Mutational analysis of a nanobody against a bacterial DUF59 domain-containing protein

A phenylalanine one residue from the end of the target chain marks the site studied here on a bacterial DUF59 domain-containing protein. It lies in a hydrophobic tail that follows a short helix, and neighboring loops add leucines, a histidine and acidic residues. The binder is a 125-residue nanobody. All structures and binding outcomes described here are computational estimates, and none has been measured.

Target sequence: MSEEKKSDAQEITVETVREALRAVMDPELHLDVITLGLIESIDLEAEPVDVKMLLTTPFCPYGPWLVQQVKDVAEHACGRAVKVEVLPKQWSPEMMEDPSLLGFF

Starting nanobody: QVQLVETGGGLVQAGGSLRLSCAASGRTDSIYSMAWFRQAPGTEREFVALIITRYLTFYADSVKGRFVISRDNDKNMAYLQMNSLKSEDTAIYYCGARDRRSVESKDPSGTFDYWGQGTQVTVSS

Predicted complex (target, then binder):
């Protein structure tokens, strides 16, 4: 018997993991990592699951903590081991869902 | 709730420097970010610089490399160091502040919640 049929649980998709990651808050910007556009990709076909993310600045003292929170929440959401990679790409407000939240148009 | 007062404007020769200050008072612990805008006669108010954290600053292309925004949260101050000033920098400079609650509520207006009265900067050639 599949656990999905027994639990009525939704299929694990990139979108379900992204929605779970909305619980991960950036402690300096007071917005979640999805709203900020910090989650570049989630590869559910990889083992471990591969998550690529950005940090808003390389100087953020909370970077390692935030990465661990992303890992922990993603693992809980998909029930599988997750590896998180921080990309060297520079974040910009245009990557946000709504850049105007920072007072920027 | 929050009041902003700009100081430091004045007349300066082209190539010179000037430092603007913005003092915040009232419920200053609610301030999320601070910014400088400017407006020259006959133009719309334009973005100059934004600071959210001491590590996260943004500048208009026209001022990059010449202007530096900074913030002292203990003193509830924002500063704009303006170097290599040009006649095109002549304007009234306004300080703005965004309230944390507006950001956390995801207010889609995306505007600044508080504004100062402005300080005049005039750059002569």
């Amino acid at each position: 018997m599949s656990e999905e049929k027994k639990s009525d649980a939704q299929e694990i998709t990139v979108e379900t993991v992204r929605e779970a990651l909305r619980a991960v808050m950036d402690p300096e910007l007071h917005l979640d990592v999805i709203t900020l556009g910090l989650i570049e990709s989630i590869d559910l076909e990889a083992e471990p699951v591969d998550v690529k993310m950005l940090l808003t600045t390389p100087f953020c003292p909370y970077g390692p903590w935030l990465v661990q929170q992303v890992k922990d929440v993603a693992e809980h959401a998909c029930g599988r081991a997750v590896k998180v990679e921080v990309l060297p790409k520079q974040w910009s407000p245009e990557m946000m869902e709504d850049p105007s939240l920072l007072g920027f148009f | 709730q929050v009041q902003l007062v700009e100081t430091g404007g004045g007349l300066v020769q082209a190539g010179g420097s000037l430092r603007l200050s913005c003092a915040a008072s009232g419920r200053t612990d609610s301030i999320y970010s601070m910014a400088w805008f400017r407006q020259a006669p006959g133009t719309e108010r334009e973005f100059v610089a934004l600071i959210i954290t001491r590590y996260l600053t943004f500048y208009a292309d026209s001022v990059k490399g010449r202007f530096v925004i900074s913030r002292d949260n203990d003193k509830n101050m924002a500063y704009l160091q303006m170097n290599s000033l040009k006649s095109e920098d002549t304007a009234i400079y306004y300080c703005g502040a965004r309230d944390r609650r507006s950001v956390e509520s995801k207010d889609p207006s995306g505007t600044f919640d508080y504004w100062g009265q402005g300080t005049q900067v005039t750059v002569s050639s």

Residues are numbered sequentially along each chain, not by an antibody scheme. Each design is made from, and compared with, the best one so far, called the baseline.

Binding-wise, the F112Q variant, mutated in CDR3, is predicted to be improved. Binder F112 rests against target G103, whereas glutamine hydrogen-bonds to that residue's backbone. Glycine offers little besides its main chain, so a polar partner plausibly suits it better. Elsewhere, binder F37 gains contact with target F104 and F105, and binder L56 with target T56, while binder L50 leaves target F104. F112Q joins the baseline.

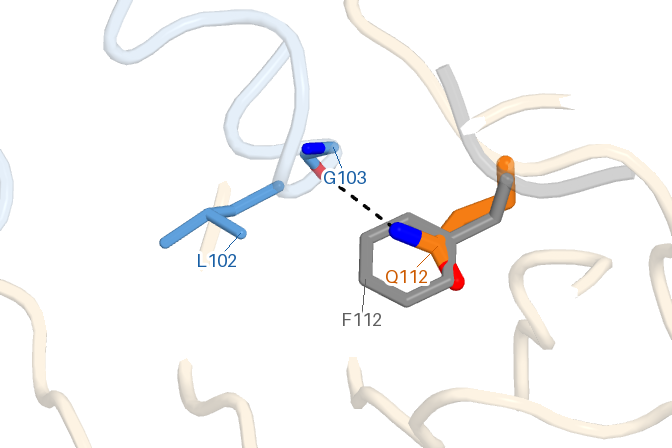
F112Q is shown with target L102 and G103, with the old side chain gray, the new one orange and target residues blue. In every panel, a dashed line is a polar contact in that particular model; the text counts only contacts that most of the models share.

Carrying L56Y in CDR2, the nanobody is predicted to be a weaker binder than the baseline. The leucine sits against target L29, T56 and W91. Tyrosine adds target E28 and T57 and a hydrogen bond to target T56, but gives up W91. The hydrophobic fit against the tryptophan may be worth more than these polar neighbors, and the leucine stays.

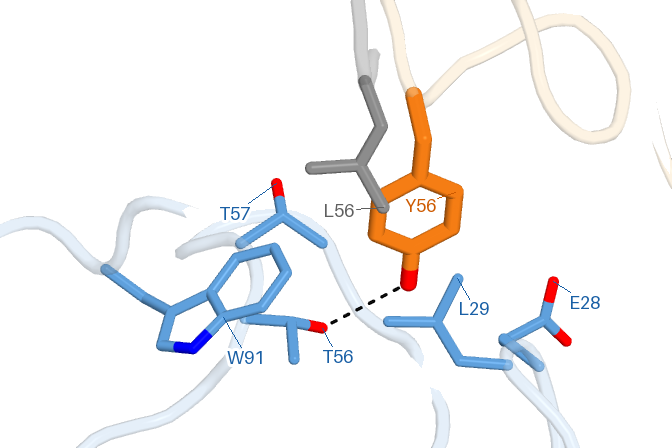
L56Y is shown with target E28, L29, T56, T57 and W91.

Should the binder carry G110S in CDR3, its affinity is expected to fall. In the baseline, binder G110 makes a main-chain hydrogen bond with the backbone of target F105. Serine has no lasting contact, and neighboring binder T111 also loses its bond to that backbone. Glycine may permit a loop shape that a side chain disturbs, and it is retained.

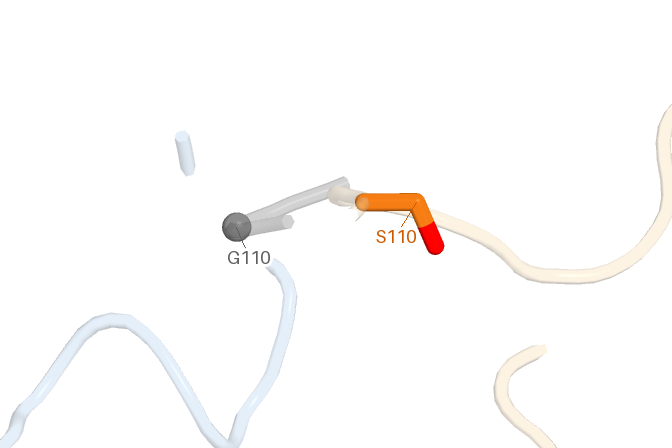
G110S is shown with the old binder laid onto the new pose and no target residue near enough to draw.

Predicted binding after Q112L is worse than that of the baseline. Leucine still touches target G103, but its side chain cannot hydrogen-bond, and binder F37, F58 and G110 lose contacts with the target's tail. With phenylalanine and leucine both trailing glutamine, the polar bond is the likely advantage of binder Q112, which remains.

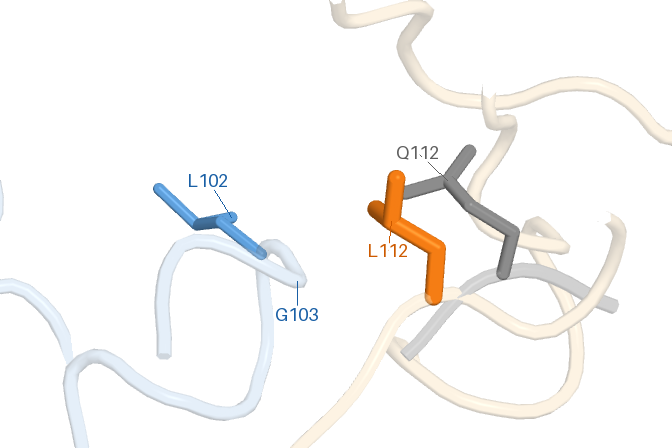
Q112L is shown with target L102 and G103.

In terms of predicted binding, the CDR2 variant F58P is severely impaired. The ring of binder F58 lies against target W91, P93 and F104, but the variant cannot be placed reliably on the target, so its contacts are unknown. Proline removes the aromatic surface and could also distort the binder's backbone. The mutation is dropped.

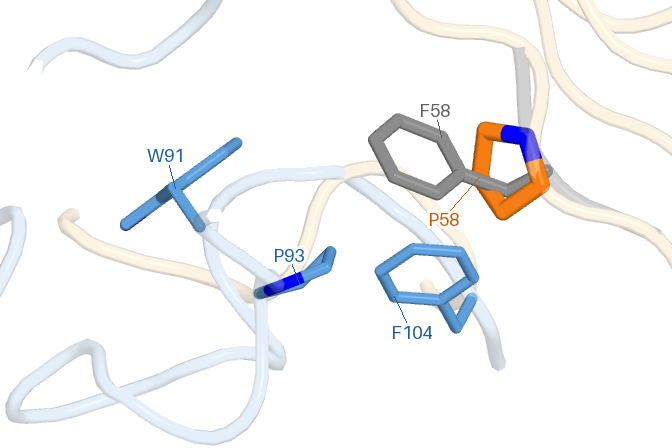
F58P is laid onto the earlier design's pose, with target W91, P93 and F104.

With G110M, the nanobody is expected to bind more weakly than the baseline. Methionine only grazes target S100, and the hydrogen bonds from binder positions 110 and 111 to target F105 disappear again. A small polar side chain and a long hydrophobic one thus behave alike, which points to a preference for glycine itself. The baseline is unchanged.

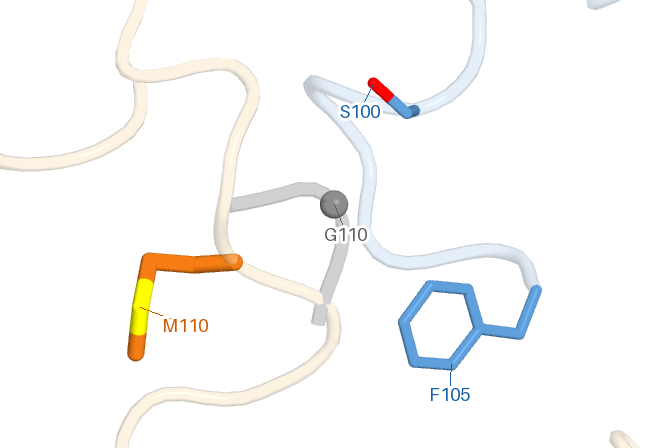
G110M is shown with target S100 and F105.

Should the binder carry K106N and T111Y, both in CDR3, its computed affinity falls sharply. Binder K106 forms a salt bridge with target D32, hydrogen-bonds to target T35 and lies along target L31 and L101, despite the like charge of target R22 nearby. Binder T111 bonds to the backbone of target F105. The variant yields no trustworthy arrangement of the complex. Short, neutral asparagine cannot form the salt bridge, a plausible cost, but this design does not separate the mutations. Neither is kept.

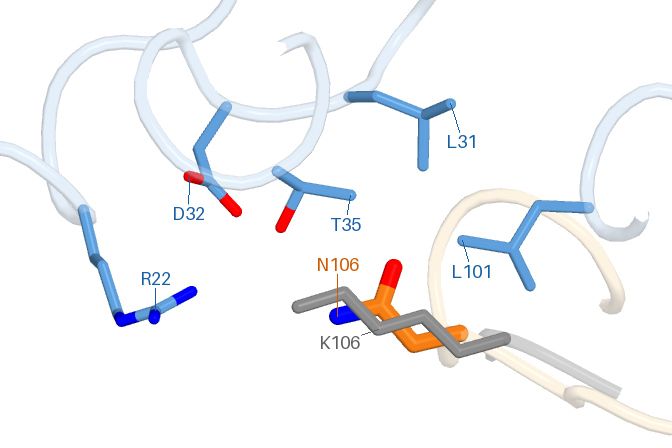
K106N is shown with target R22, L31, D32, T35 and L101.

Binding after F58Y is modelled as worse than that of the baseline. Tyrosine keeps target P93 and picks up target S92, but leaves target W91 and F104. Binder F37, G110 and T111 also lose interactions with target F105, although binder L50 gains target L102 and F104. The added hydroxyl may shift the ring away from its aromatic partners, and the phenylalanine stays.

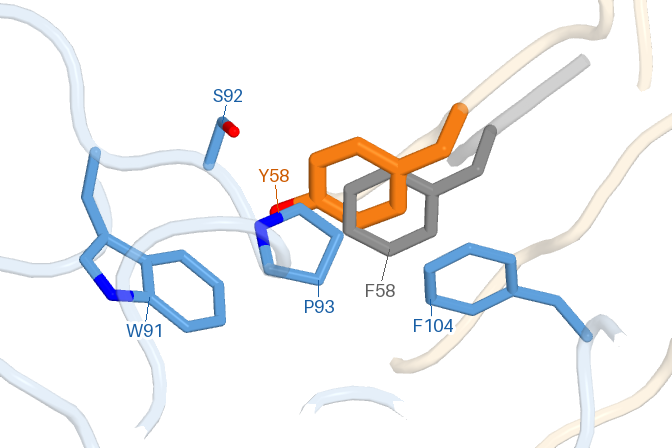
F58Y is shown with target W91, S92, P93 and F104.

Binding-wise, the variant with F58Q and G110R is predicted to be greatly impaired. Glutamine contacts target F104 and F105 and bonds to the F105 backbone, but abandons target W91 and P93. Arginine merely brushes target F105, where glycine makes a hydrogen bond. Binder F37 and F47 come off target F104 as binder L50 and I52 move onto it. Either mutation could drive this rearrangement, and both are discarded.

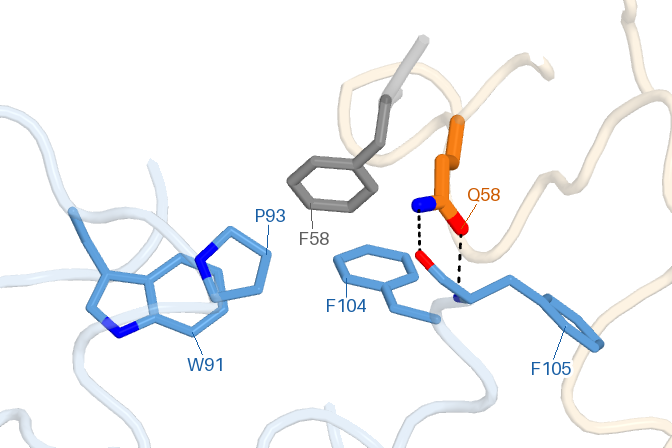
F58Q is shown with target W91, P93, F104 and F105.

Carrying Y55F and F58H in CDR2, the nanobody is predicted to bind about as well as the baseline. Binder position 55 loses its steady contact with target F59. Histidine gives up target W91, but keeps a flat ring against target P93 and F104 and adds a hydrogen bond to target E94. A gain may offset a loss, or both mutations may be nearly neutral. Neither is carried forward.

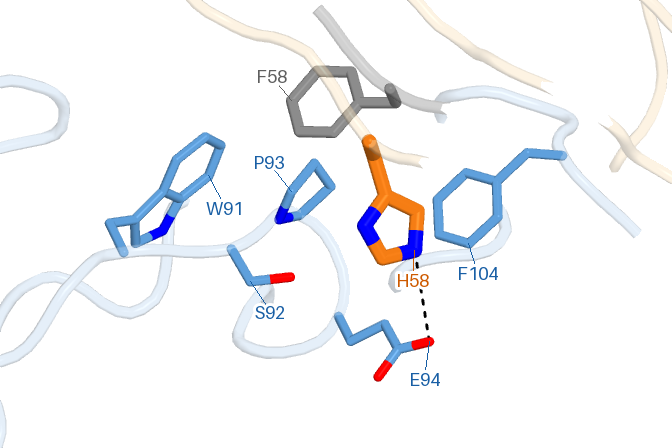
F58H is shown with target W91, S92, P93, E94 and F104.

Should the binder carry L56Y together with E104D in CDR3, its affinity is expected to drop. Tyrosine again bonds to target T56 and loses target W91. Binder E104 lies against target H30, which the shorter aspartate scarcely reaches. L56Y is already unfavorable alone, so E104D evidently does not rescue it, though its own effect is unresolved. The baseline stands.

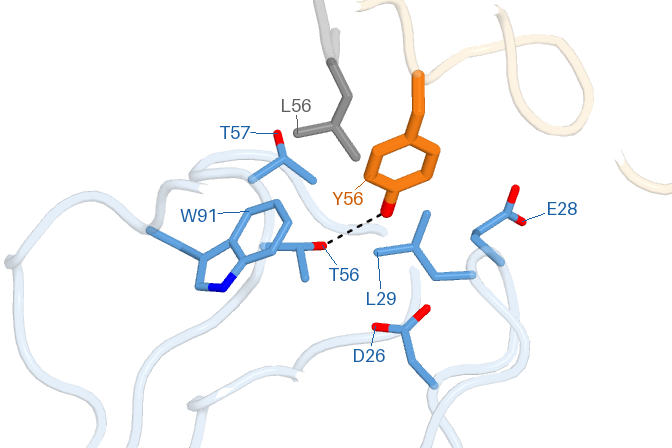
L56Y is shown with target D26, E28, L29, T56, T57 and W91.

Computed binding after V103M, in CDR3, is worse than that of the baseline. Valine contacts target L31, whereas the longer methionine reaches target L101 and L102 instead. Binder R100 and E104 lose target H30, and binder F58 loses target F104. The new contacts, including a bond from binder Q112 to the target L102 backbone, apparently do not repay the looser hold on target H30 and L31. The mutation is not kept.

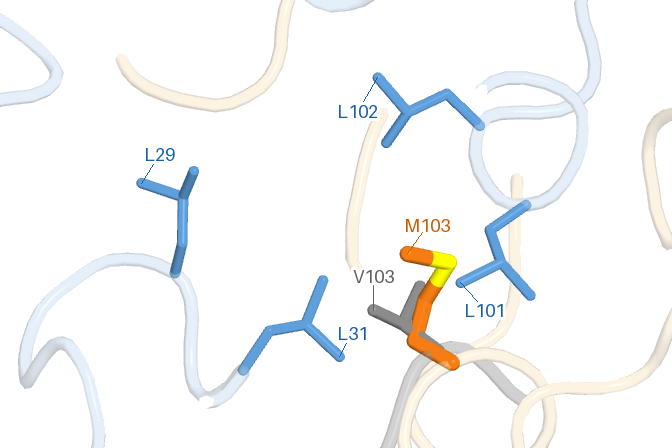
V103M is shown with target L29, L31, L101 and L102.

In predicted binding, the T111Y variant is impaired. Threonine hydrogen-bonds to the backbone of target F105, while tyrosine only leans on that residue, which suggests that bulk is a poor substitute here. The loss is smaller than when K106N accompanies it, implying that removal of binder K106 has a cost of its own. The threonine stays.

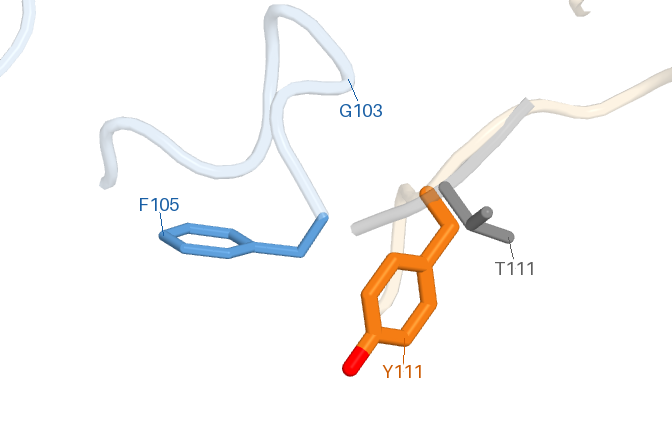
T111Y is shown with target G103 and F105.

Carrying F58G, the nanobody is modelled as a far weaker binder than the baseline. Glycine loses target W91 and P93 and hardly reaches target F104. Binder F37 also parts from target F104 and F105, and binder I52 from target L29. The ring of binder F58 therefore seems to support the interface beyond its own contacts, and it is retained.

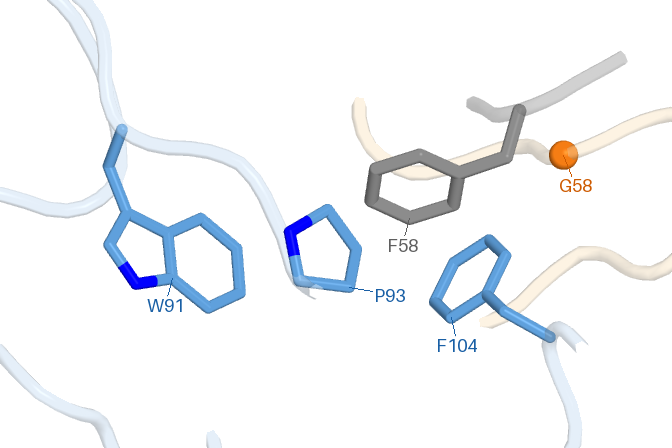
F58G is shown with target W91, P93 and F104.

Should the binder carry L56D, its predicted affinity falls steeply. No dependable placement emerges for the variant, so any explanation rests on the leucine's surroundings. Aspartate would put a charge beside hydrophobic target L29 and W91, with acidic target E28 nearby, which is probably costly. The baseline keeps its leucine.

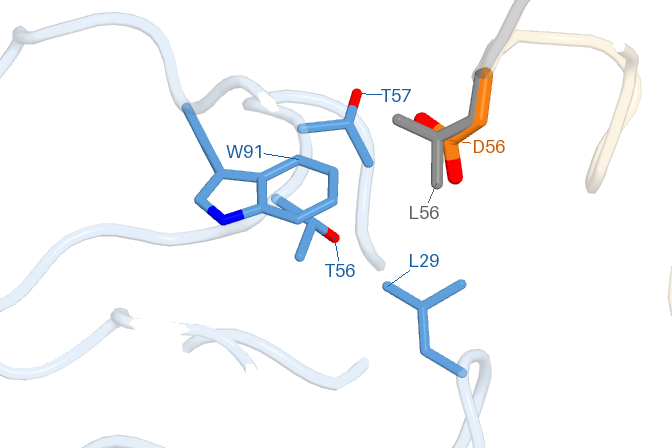
L56D is laid onto the earlier design's pose, with target L29, T56, T57 and W91.

Binding after Y32F in CDR1 and Q112Y in CDR3 is predicted to be much worse than that of the baseline. Without its hydroxyl, binder residue 32 still touches target L29 but loses the bond to its backbone, along with contact to target H30 and L102. Binder Y112 preserves a bond to the target G103 backbone, yet binder G110 and T111 lose theirs to target F105. The missing hydroxyl, the bulkier residue 112 or both may be responsible, and neither mutation is adopted.

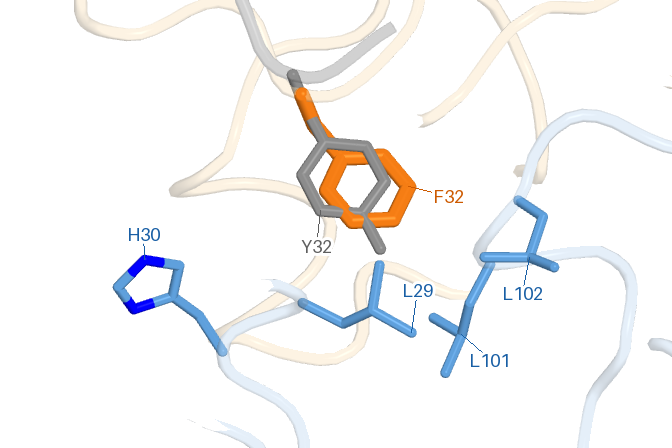
Y32F is shown with target L29, H30, L101 and L102.

Binding-wise, the variant with L50T in CDR2 and V103I in CDR3 is predicted to be improved. Binder L50 only skims target L102 and G103, whereas threonine settles against target F104. Isoleucine adds target L102 while keeping target L31, the contact that methionine gives up. Closer packing may explain the gain, but neither mutation is tested alone. Binder F37, G110 and T111 lose their interactions with target F105, so these are not indispensable. Both mutations are kept.

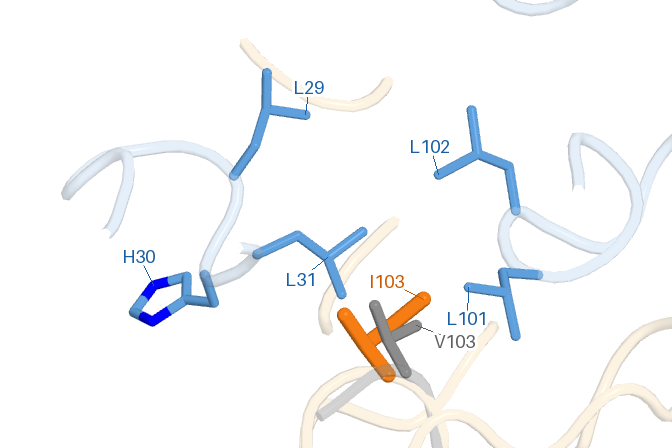
V103I is shown with target L29, H30, L31, L101 and L102.

The best design overall combines L50T, V103I and F112Q. It is predicted to bind far better than the starting nanobody, with moderate confidence in the modelled interface.

Final nanobody: QVQLVETGGGLVQAGGSLRLSCAASGRTDSIYSMAWFRQAPGTEREFVATIITRYLTFYADSVKGRFVISRDNDKNMAYLQMNSLKSEDTAIYYCGARDRRSIESKDPSGTQDYWGQGTQVTVSS

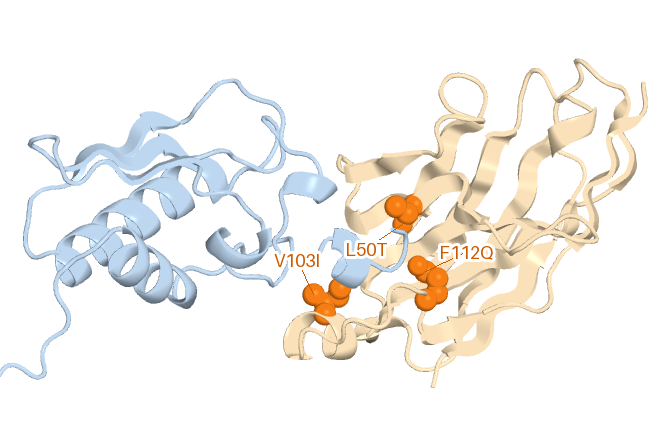
The whole final complex is shown with the target pale blue, the binder pale orange and the side chains that differ from the start as orange spheres.

The predictions favor a binder that surrounds target F104, here with framework F37 and F47 and CDR2 T50 and F58. Binder position 58 does best with a flat ring touching target P93 and F104: phenylalanine serves, and histidine is tolerated alongside Y55F. They also favor aliphatic side chains against the target's hydrophobic residues, with leucine at binder 56 meeting target L29 and W91, and a branched residue at binder 103 holding target L31, preferably isoleucine in combination with T50.

Around this core, the favored design bonds to the target's backbone through binder Y32, R98 and Q112, which engage target L29, L101 and G103 respectively, and pairs binder K106 with target D32. On the binder, the predictions disfavor proline, glycine or tyrosine at 58, aspartate or tyrosine at 56, methionine at 103, loss of the lysine at 106, replacement of the glycine at 110, tyrosine at 111 and a purely hydrophobic side chain at 112.